Designing a nanobody against a Bacillales MpsC domain protein

The target is an MpsC domain-containing protein from Bacillales, assigned to a Na+-translocating membrane potential-generating system. The sequence used may be just one domain of it.

Target sequence: MTRIVHTFNNLVRDVRKKHVGKGPDQITTRFVGSWAVCEMKGNMTSVEKFAIRNDEGKRIVRELRTTFVKEIYKESQIRSEIENVVDAKLITLFCDFDVELDIAVTVYVFDRPLGLDGDT

The site is mostly helical, with a few adjoining loop residues, and mixes hydrophobic and charged side chains. The binder is a 120-residue nanobody, numbered sequentially rather than by an antibody scheme.

Starting nanobody: QVQLQESGGGLVQPGGSLRLSCAASGSDFILLIMGWYRQAPGKQREQVATIVGETVTNYADSVKGRFTISRDNAKNTVYLQMNSLKPEDTAVYYCNALVLLRGLRLRESWGQGTQVTVSS

Backbone model:
């Protein structure tokens, strides 16, 4: 159980590092039924931190980050990697990003209960 | 994969003007956010200006009204027009950018810096 969470977090971190060049400083995942809820802190680059000093910059950076995550997981290889970790098919994901606190949350929705409830 | 090269620095008298350029080169990239930072001897690197997309700009309070950031997408170049220069503006000026590369990769890239010296 602890090994599955560790493997999942490493995969999520590696995907982010491959696509952003920088992984999150902290990553925490909780499994609830057919969901994996992943919280990531410390994601933003220096230029993004500067850009969010006005409201329009905040909106653009939030949209960039959330759209980017959804685009990443449209790739079949990346989907297969995460599905292999939990032995289930990925149906969809939901994500949001609080640019002021530098917190990203992604909820991965799988096609069956994962049997991992109570693992954190 | 993307190199940023600053130019346009030099020695100028107080009250004078300079225009810095930062040219991006490489293959298959899009500049998403670009900015200028500066570092004076013995001080921490500080934010000067950023541009998000084509029109959303931010400035440090110390340069607002005197400096203007702009970009030329056809040349993949960002500019910093510096007017009414003061001795306090003496620093190495660094360009940086958030770049979208082929394969859904985001990267923060930094230039090498260009020296600006304002002295009587």
């Amino acid at each position: 159980m602890t090994r599955i969470v560790h493997t999942f977090n490493n995969l999520v971190r590696d995907v982010r590092k491959k696509h952003v060049g920088k992984g999150p400083d902290q990553i925490t995942t909780r499994f609830v039924g057919s969901w994996a809820v992943c919280e990531m802190k410390g994601n933003m680059t220096s230029v993004e931190k500067f850009a969010i000093r006005n409201d329009e910059g905040k909106r653009i950076v939030r949209e960039l980050r959330t759209t980017f995550v959804k685009e990443i997981y449209k790739e079949s290889q990346i989907r297969s990697e995460i599905e292999n970790v939990v032995d289930a098919k990925l149906i969809t994901l939901f994500c949001d990003f609080d640019v002021e606190l530098d917190i990203a949350v992604t909820v991965y929705v799988f096609d069956r209960p994962l049997g991992l409830d109570g693992d954190t | 994969q993307v190199q940023l090269q600053e130019s346009g620095g030099g020695l100028v008298q107080p009250g004078g003007s300079l225009r810095l350029s930062c040219a991006a080169s490489g293959s298959d990239f899009i500049l998403l956010i670009m900015g200028w930072y500066r570092q004076a001897p013995g001080k921490q690197r500080e934010q000067v200006a950023t541009i998000v997309g084509e029109t959303v700009t931010n400035y440090a309070d110390s340069v607002k009204g005197r400096f203007t950031i702009s970009r030329d997408n056809a040349k993949n170049t960002v500019y910093l027009q510096m007017n009414s220069l003061k001795p306090e503006d003496t620093a190495v000026y660094y360009c940086n950018a958030l770049v979208l590369l082929r394969g859904l990769r985001l990267r923060e890239s930094w230039g090498q810096g260009t020296q600006v010296t304002v002295s009587s």

All structures and outcomes here are computed predictions, untested by experiment. Each variant changes the working design, meaning the best nanobody so far, and is compared with it.

1. Binder Tyr59 in CDR2 grazes target Arg53, while Leu106 in CDR3 pairs its backbone with target His19 and packs against Val20 and Phe68. What do Y59N and L106F do? The variant underperforms in silico and is dropped. It has no reliable docked position, so contacts cannot explain the loss, though a rigid ring may fit poorly at 106.

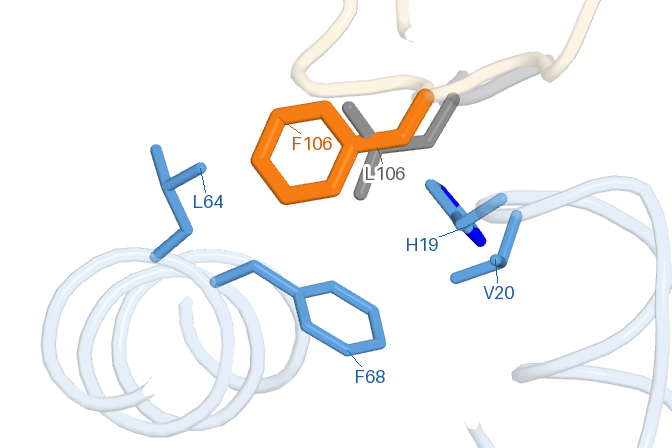
L106F is shown near target His19, Val20, Leu64 and Phe68, with the old side chain gray, the new one orange and target residues blue. Here and below, any dashes link polar atoms that lie close in one sampled model; only those that persist from model to model count as bonds in the text.

2. Binder Asn96 in CDR3 rests against target Val47, and Tyr59 still skims Arg53. How does Y59F with N96Q fare? It is expected to be a stronger binder and becomes the working design. Gln96 keeps the Val47 contact, the Phe59 backbone hydrogen-bonds to target Arg53, and binder Glu108 gains a hydrogen bond to target Ser46 as Tyr37 loses one. The longer glutamine may reach Val47 more comfortably, but neither change is tested alone.

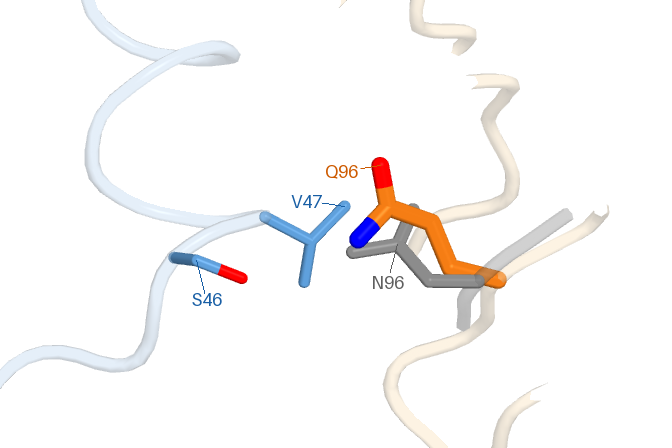
N96Q is shown with target Ser46 and Val47.

3. Binder Phe59 has its backbone bond to target Arg53, and Arg107 in CDR3 hydrogen-bonds to the backbone of target Lys18 and His19. What follows from F59V and R107N? The result is a large predicted loss, and both are discarded. The complex cannot be modelled with confidence. Asparagine is plausibly too short to make arginine's bonds, though Val59 may also contribute.

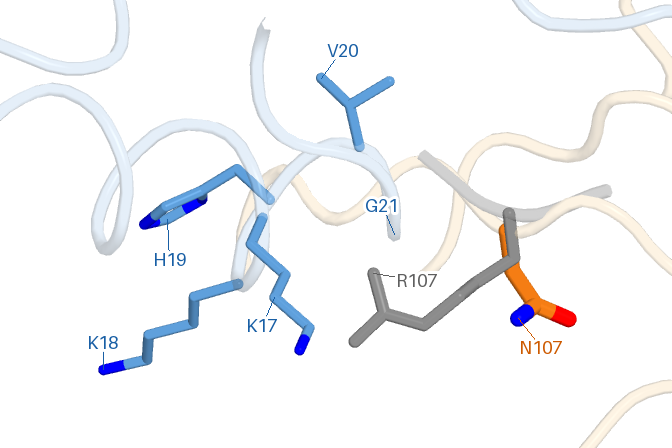
R107N is shown beside target Lys17 through Gly21.

4. Binder Asn58 in CDR2 lies against target Phe50 and Arg53 and hydrogen-bonds to Ala51 and Asn54, while Gln96 touches Val47. What happens with N58V and Q96I? The pair outperforms in silico and is carried forward. Val58 packs against target Phe50, Ala51 and Arg53, Ile96 stays on Val47, and binder Gln47 gains a bond to the target Ser46 backbone. Nonpolar side chains probably suit this patch because burying an amide costs it its bonds to water.

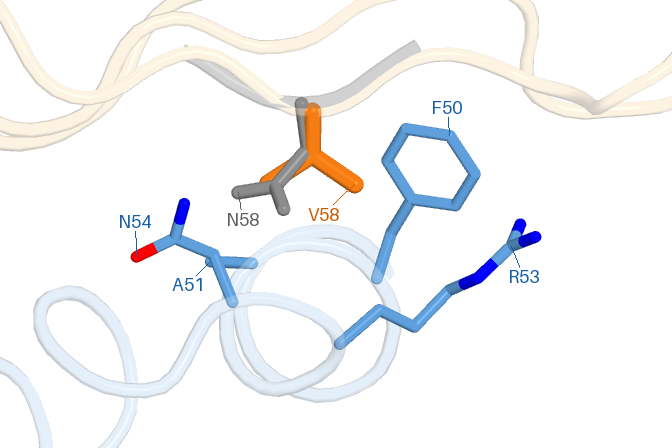
N58V is shown with target Phe50, Ala51, Arg53 and Asn54.

5. Binder Thr50 in CDR2 sits against target Phe50, and Leu100 in CDR3 just reaches Phe68. How do the aromatic changes T50Y and L100F compare? This variant is expected to be a much weaker binder and is set aside. No dependable binding arrangement emerges. The space that holds threonine may be too tight for a ring, although Phe100 could share the blame.

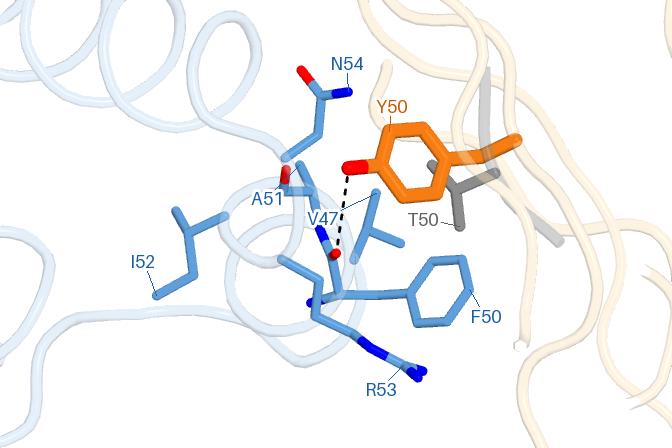
T50Y is shown near target Val47 and Phe50 through Asn54.

6. Binder Phe59 now only brushes target Phe50 and Arg53, while Arg107 still holds the Lys18 and His19 backbone. What is the effect of F59Y and R107Q? It is a predicted loss, so the working design stands. Tyr59 makes the same faint contacts, but Gln107 has no lasting partner, and a salt bridge from binder Asp61 to target Arg53 disappears. Losing arginine's long reach and hydrogen-bond donors is the likelier cause.

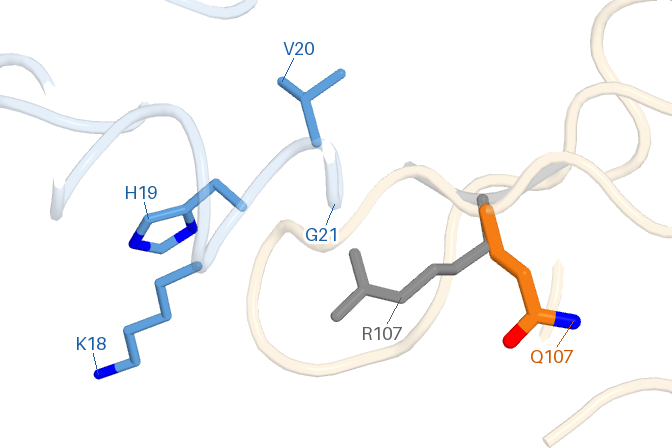
R107Q is shown with target Lys18, His19, Val20 and Gly21.

7. Binder Ile96 packs against target Val47, and Arg105 in CDR3 lightly touches Lys18 and His19. Where do I96W and R105S lead? The variant underperforms badly in silico and is not kept. Its placement on the target is uncertain. Since asparagine, glutamine and isoleucine all fit at 96, tryptophan may simply be too large, but the role of Ser105 is unresolved.

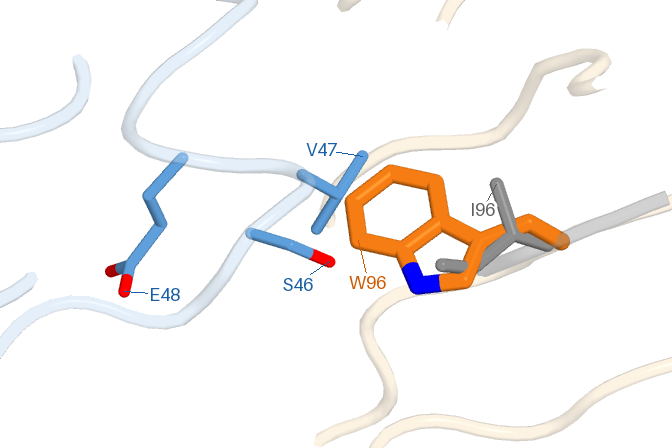
I96W, laid onto the earlier design's pose, is shown with target Ser46, Val47 and Glu48.

8. Binder Thr50 contacts target Phe50, and Leu104 in CDR3 lies along Phe68 and Glu71. What comes of T50F with L104F? A large loss is predicted, and neither is adopted. Again there is no trustworthy complex to inspect. Both rings tried at binder position 50 accompany steep losses, which suggests crowding, though each comes with another aromatic change.

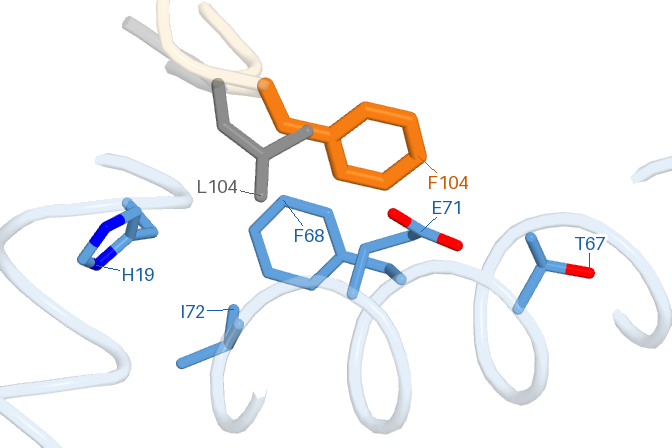
L104F is shown near target His19, Thr67, Phe68, Glu71 and Ile72.

9. Binder Leu106 touches target His19, Val20 and Phe68, next to Arg107 with its bonds to the Lys18 and His19 backbone. How do L106I and R107Q perform? They are expected to give a far weaker binder and are dropped. No convincing docking is found. R107Q accompanies a smaller loss in variant 6, so isoleucine, which branches close to the backbone, may add harm by disturbing the His19 pairing.

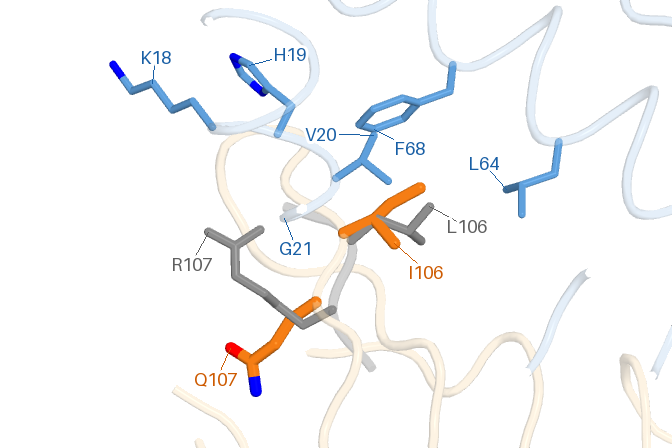
L106I and R107Q are shown with target Lys18 through Gly21, Leu64 and Phe68.

10. Binder Leu104 packs against target Phe68 and Glu71, and Leu106 against Val20 and Phe68. What do L104T and L106M bring? They bring a predicted gain, and both enter the working design. Thr104 keeps leucine's partners, adds target Ile72 and hydrogen-bonds to Glu75. Met106 retains the His19 backbone pairing and lies against Leu64 and Phe68. A hydroxyl probably suits the acidic edge of the site, and a flexible chain its hydrophobic part, but their shares cannot be separated.

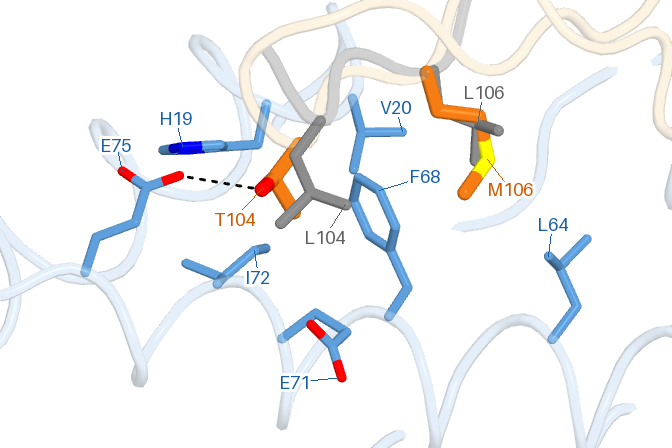
L104T and L106M are shown with target His19, Val20, Leu64, Phe68, Glu71, Ile72 and Glu75.

11. Binder Leu32 in CDR1 and Met106 both touch target Leu64, with Met106 also on His19 and Phe68. What results from L32M and M106Y? The variant falls far short in silico and is discarded. Met32 still meets target Leu64, but Tyr106 trades it for Val20, and binder Leu100 and Thr104 lose their packing on Phe68. The ring may be pushing neighbouring CDR3 residues off the helix.

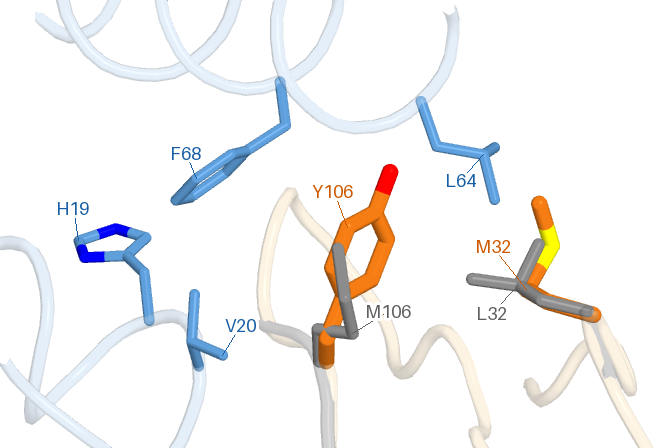
M106Y and L32M are shown with target His19, Val20, Leu64 and Phe68.

12. Binder Thr104 bonds to target Glu75 and packs along Phe68, Glu71 and Ile72, while Met106 covers Leu64 and Phe68. How does T104P with M106E turn out? It is expected to bind much more weakly, and the working design is unchanged. Pro104 keeps the packing but loses the Glu75 bond. Glu106 leaves target Leu64 and sits near Glu48, so charge repulsion in a largely hydrophobic spot is a likely cost.

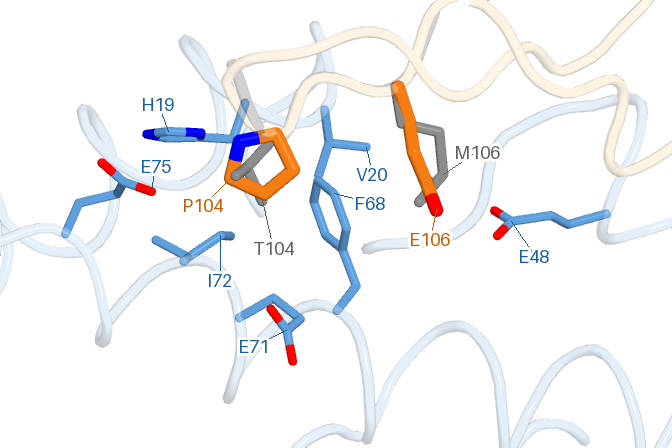
T104P and M106E are shown with target His19, Val20, Glu48, Phe68, Glu71, Ile72 and Glu75.

13. Binder Thr50 rests on target Phe50, and Leu98 in CDR3 on Glu48. What happens with T50E and L98T? The predicted loss is large, and both are rejected. Glu50 touches target Val47 and Phe50 and bonds to the Ala51 backbone, while Thr98 leaves Glu48 and only skims Val47. The new bond may not repay burying an acid, and threonine seems too short to replace leucine.

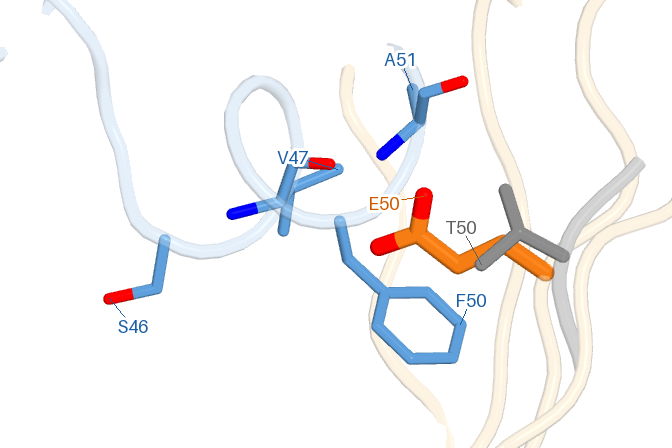
T50E is shown with target Ser46, Val47, Phe50 and Ala51.

14. Binder Val58 nestles against target Phe50, Ala51 and Asn54, and Met106 engages His19, Leu64 and Phe68. What do V58Y and M106F do? The variant underperforms by a wide margin in silico and is dropped. Tyr58 makes only glancing contact with target Phe50 and Arg53. Phe106 touches Val20, Leu64, Arg65 and Phe68 but loses the His19 backbone pairing. Its wider packing apparently cannot offset the damage at these two positions.

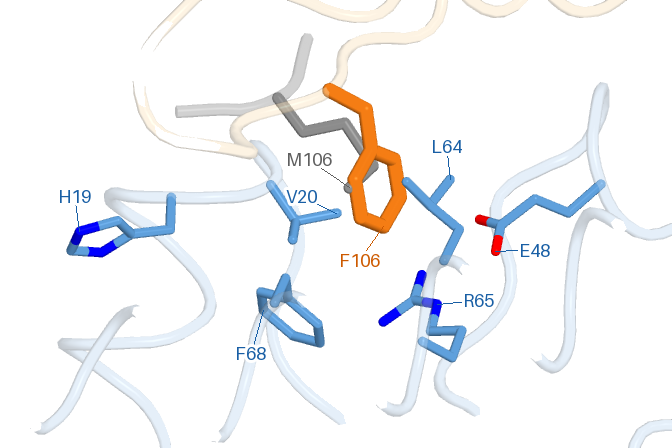
M106F is shown with target His19, Val20, Glu48, Leu64, Arg65 and Phe68.

15. Binder Leu98 packs against target Glu48, and Met106 against Leu64 and Phe68. How do L98A and M106L compare? A much weaker binder is predicted, so neither is kept. The model finds no secure position for this variant. Leucine is accommodated at 106 in earlier working designs, which points to the shortening at 98, consistent with variant 13 but not proven.

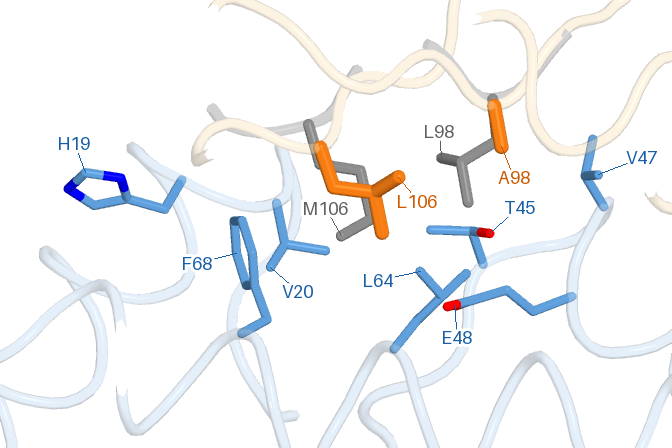
M106L and L98A are shown with target His19, Val20, Thr45, Val47, Glu48, Leu64 and Phe68.

16. In CDR1, binder Leu32 touches target Leu64, while Met34 has no regular contact with the target. What is the effect of L32F and M34V? The variant outperforms in silico and becomes the working design. Phe32 spans target Ile60 and Leu64, binder Leu100 shifts from Phe68 to Leu64, and Met106 picks up Val20. The ring probably covers more of this hydrophobic helix face. Val34 stays off the target, though it could help indirectly.

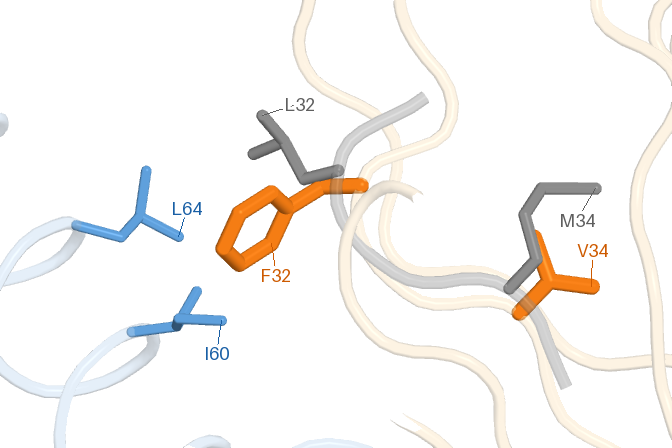
L32F and M34V are shown with target Ile60 and Leu64.

Variant 16 is the best overall. It carries L32F, M34V, N58V, Y59F, N96I, L104T and L106M, has a confidently modelled interface, and is expected to be a much stronger binder than the starting nanobody.

Final nanobody: QVQLQESGGGLVQPGGSLRLSCAASGSDFILFIVGWYRQAPGKQREQVATIVGETVTVFADSVKGRFTISRDNAKNTVYLQMNSLKPEDTAVYYCIALVLLRGTRMRESWGQGTQVTVSS

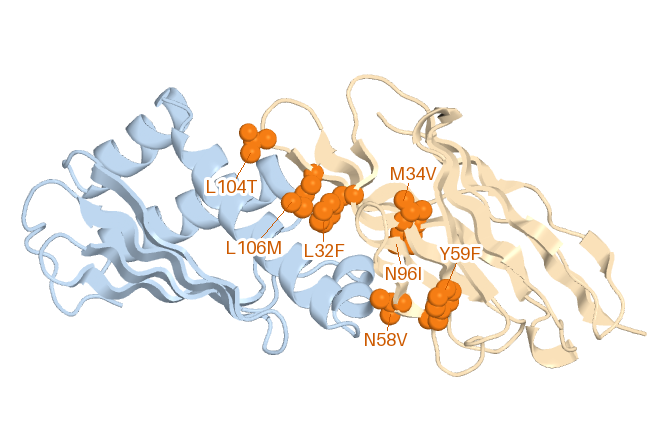
The final complex is shown with the target pale blue, the binder pale orange and side chains that differ from the start as orange spheres.

Because changes come in pairs, the preferences at single positions are inferences. The predictions favor hydrophobic cover of target Ile60, Leu64 and Phe68, with phenylalanine at binder position 32 and flexible methionine at 106. Threonine suits 104, beside target Phe68, Glu71 and Ile72, although its bond to Glu75 does not persist in the final model. Around target Val47, Glu48, Phe50 and Ala51, they favor small threonine at binder position 50, valine at 58, isoleucine at 96 and leucine at 98.

Polar anchors complete the modelled interface: the backbone at 106 pairs with target His19, Arg107 holds the Lys18 and His19 backbone, and binder Tyr37, Gln47 and Glu108 bond to target Ser46. The predictions argue against rings at binder positions 50, 58, 96 and 106, acids at 50 and 106, and shorter side chains at 98 and 107.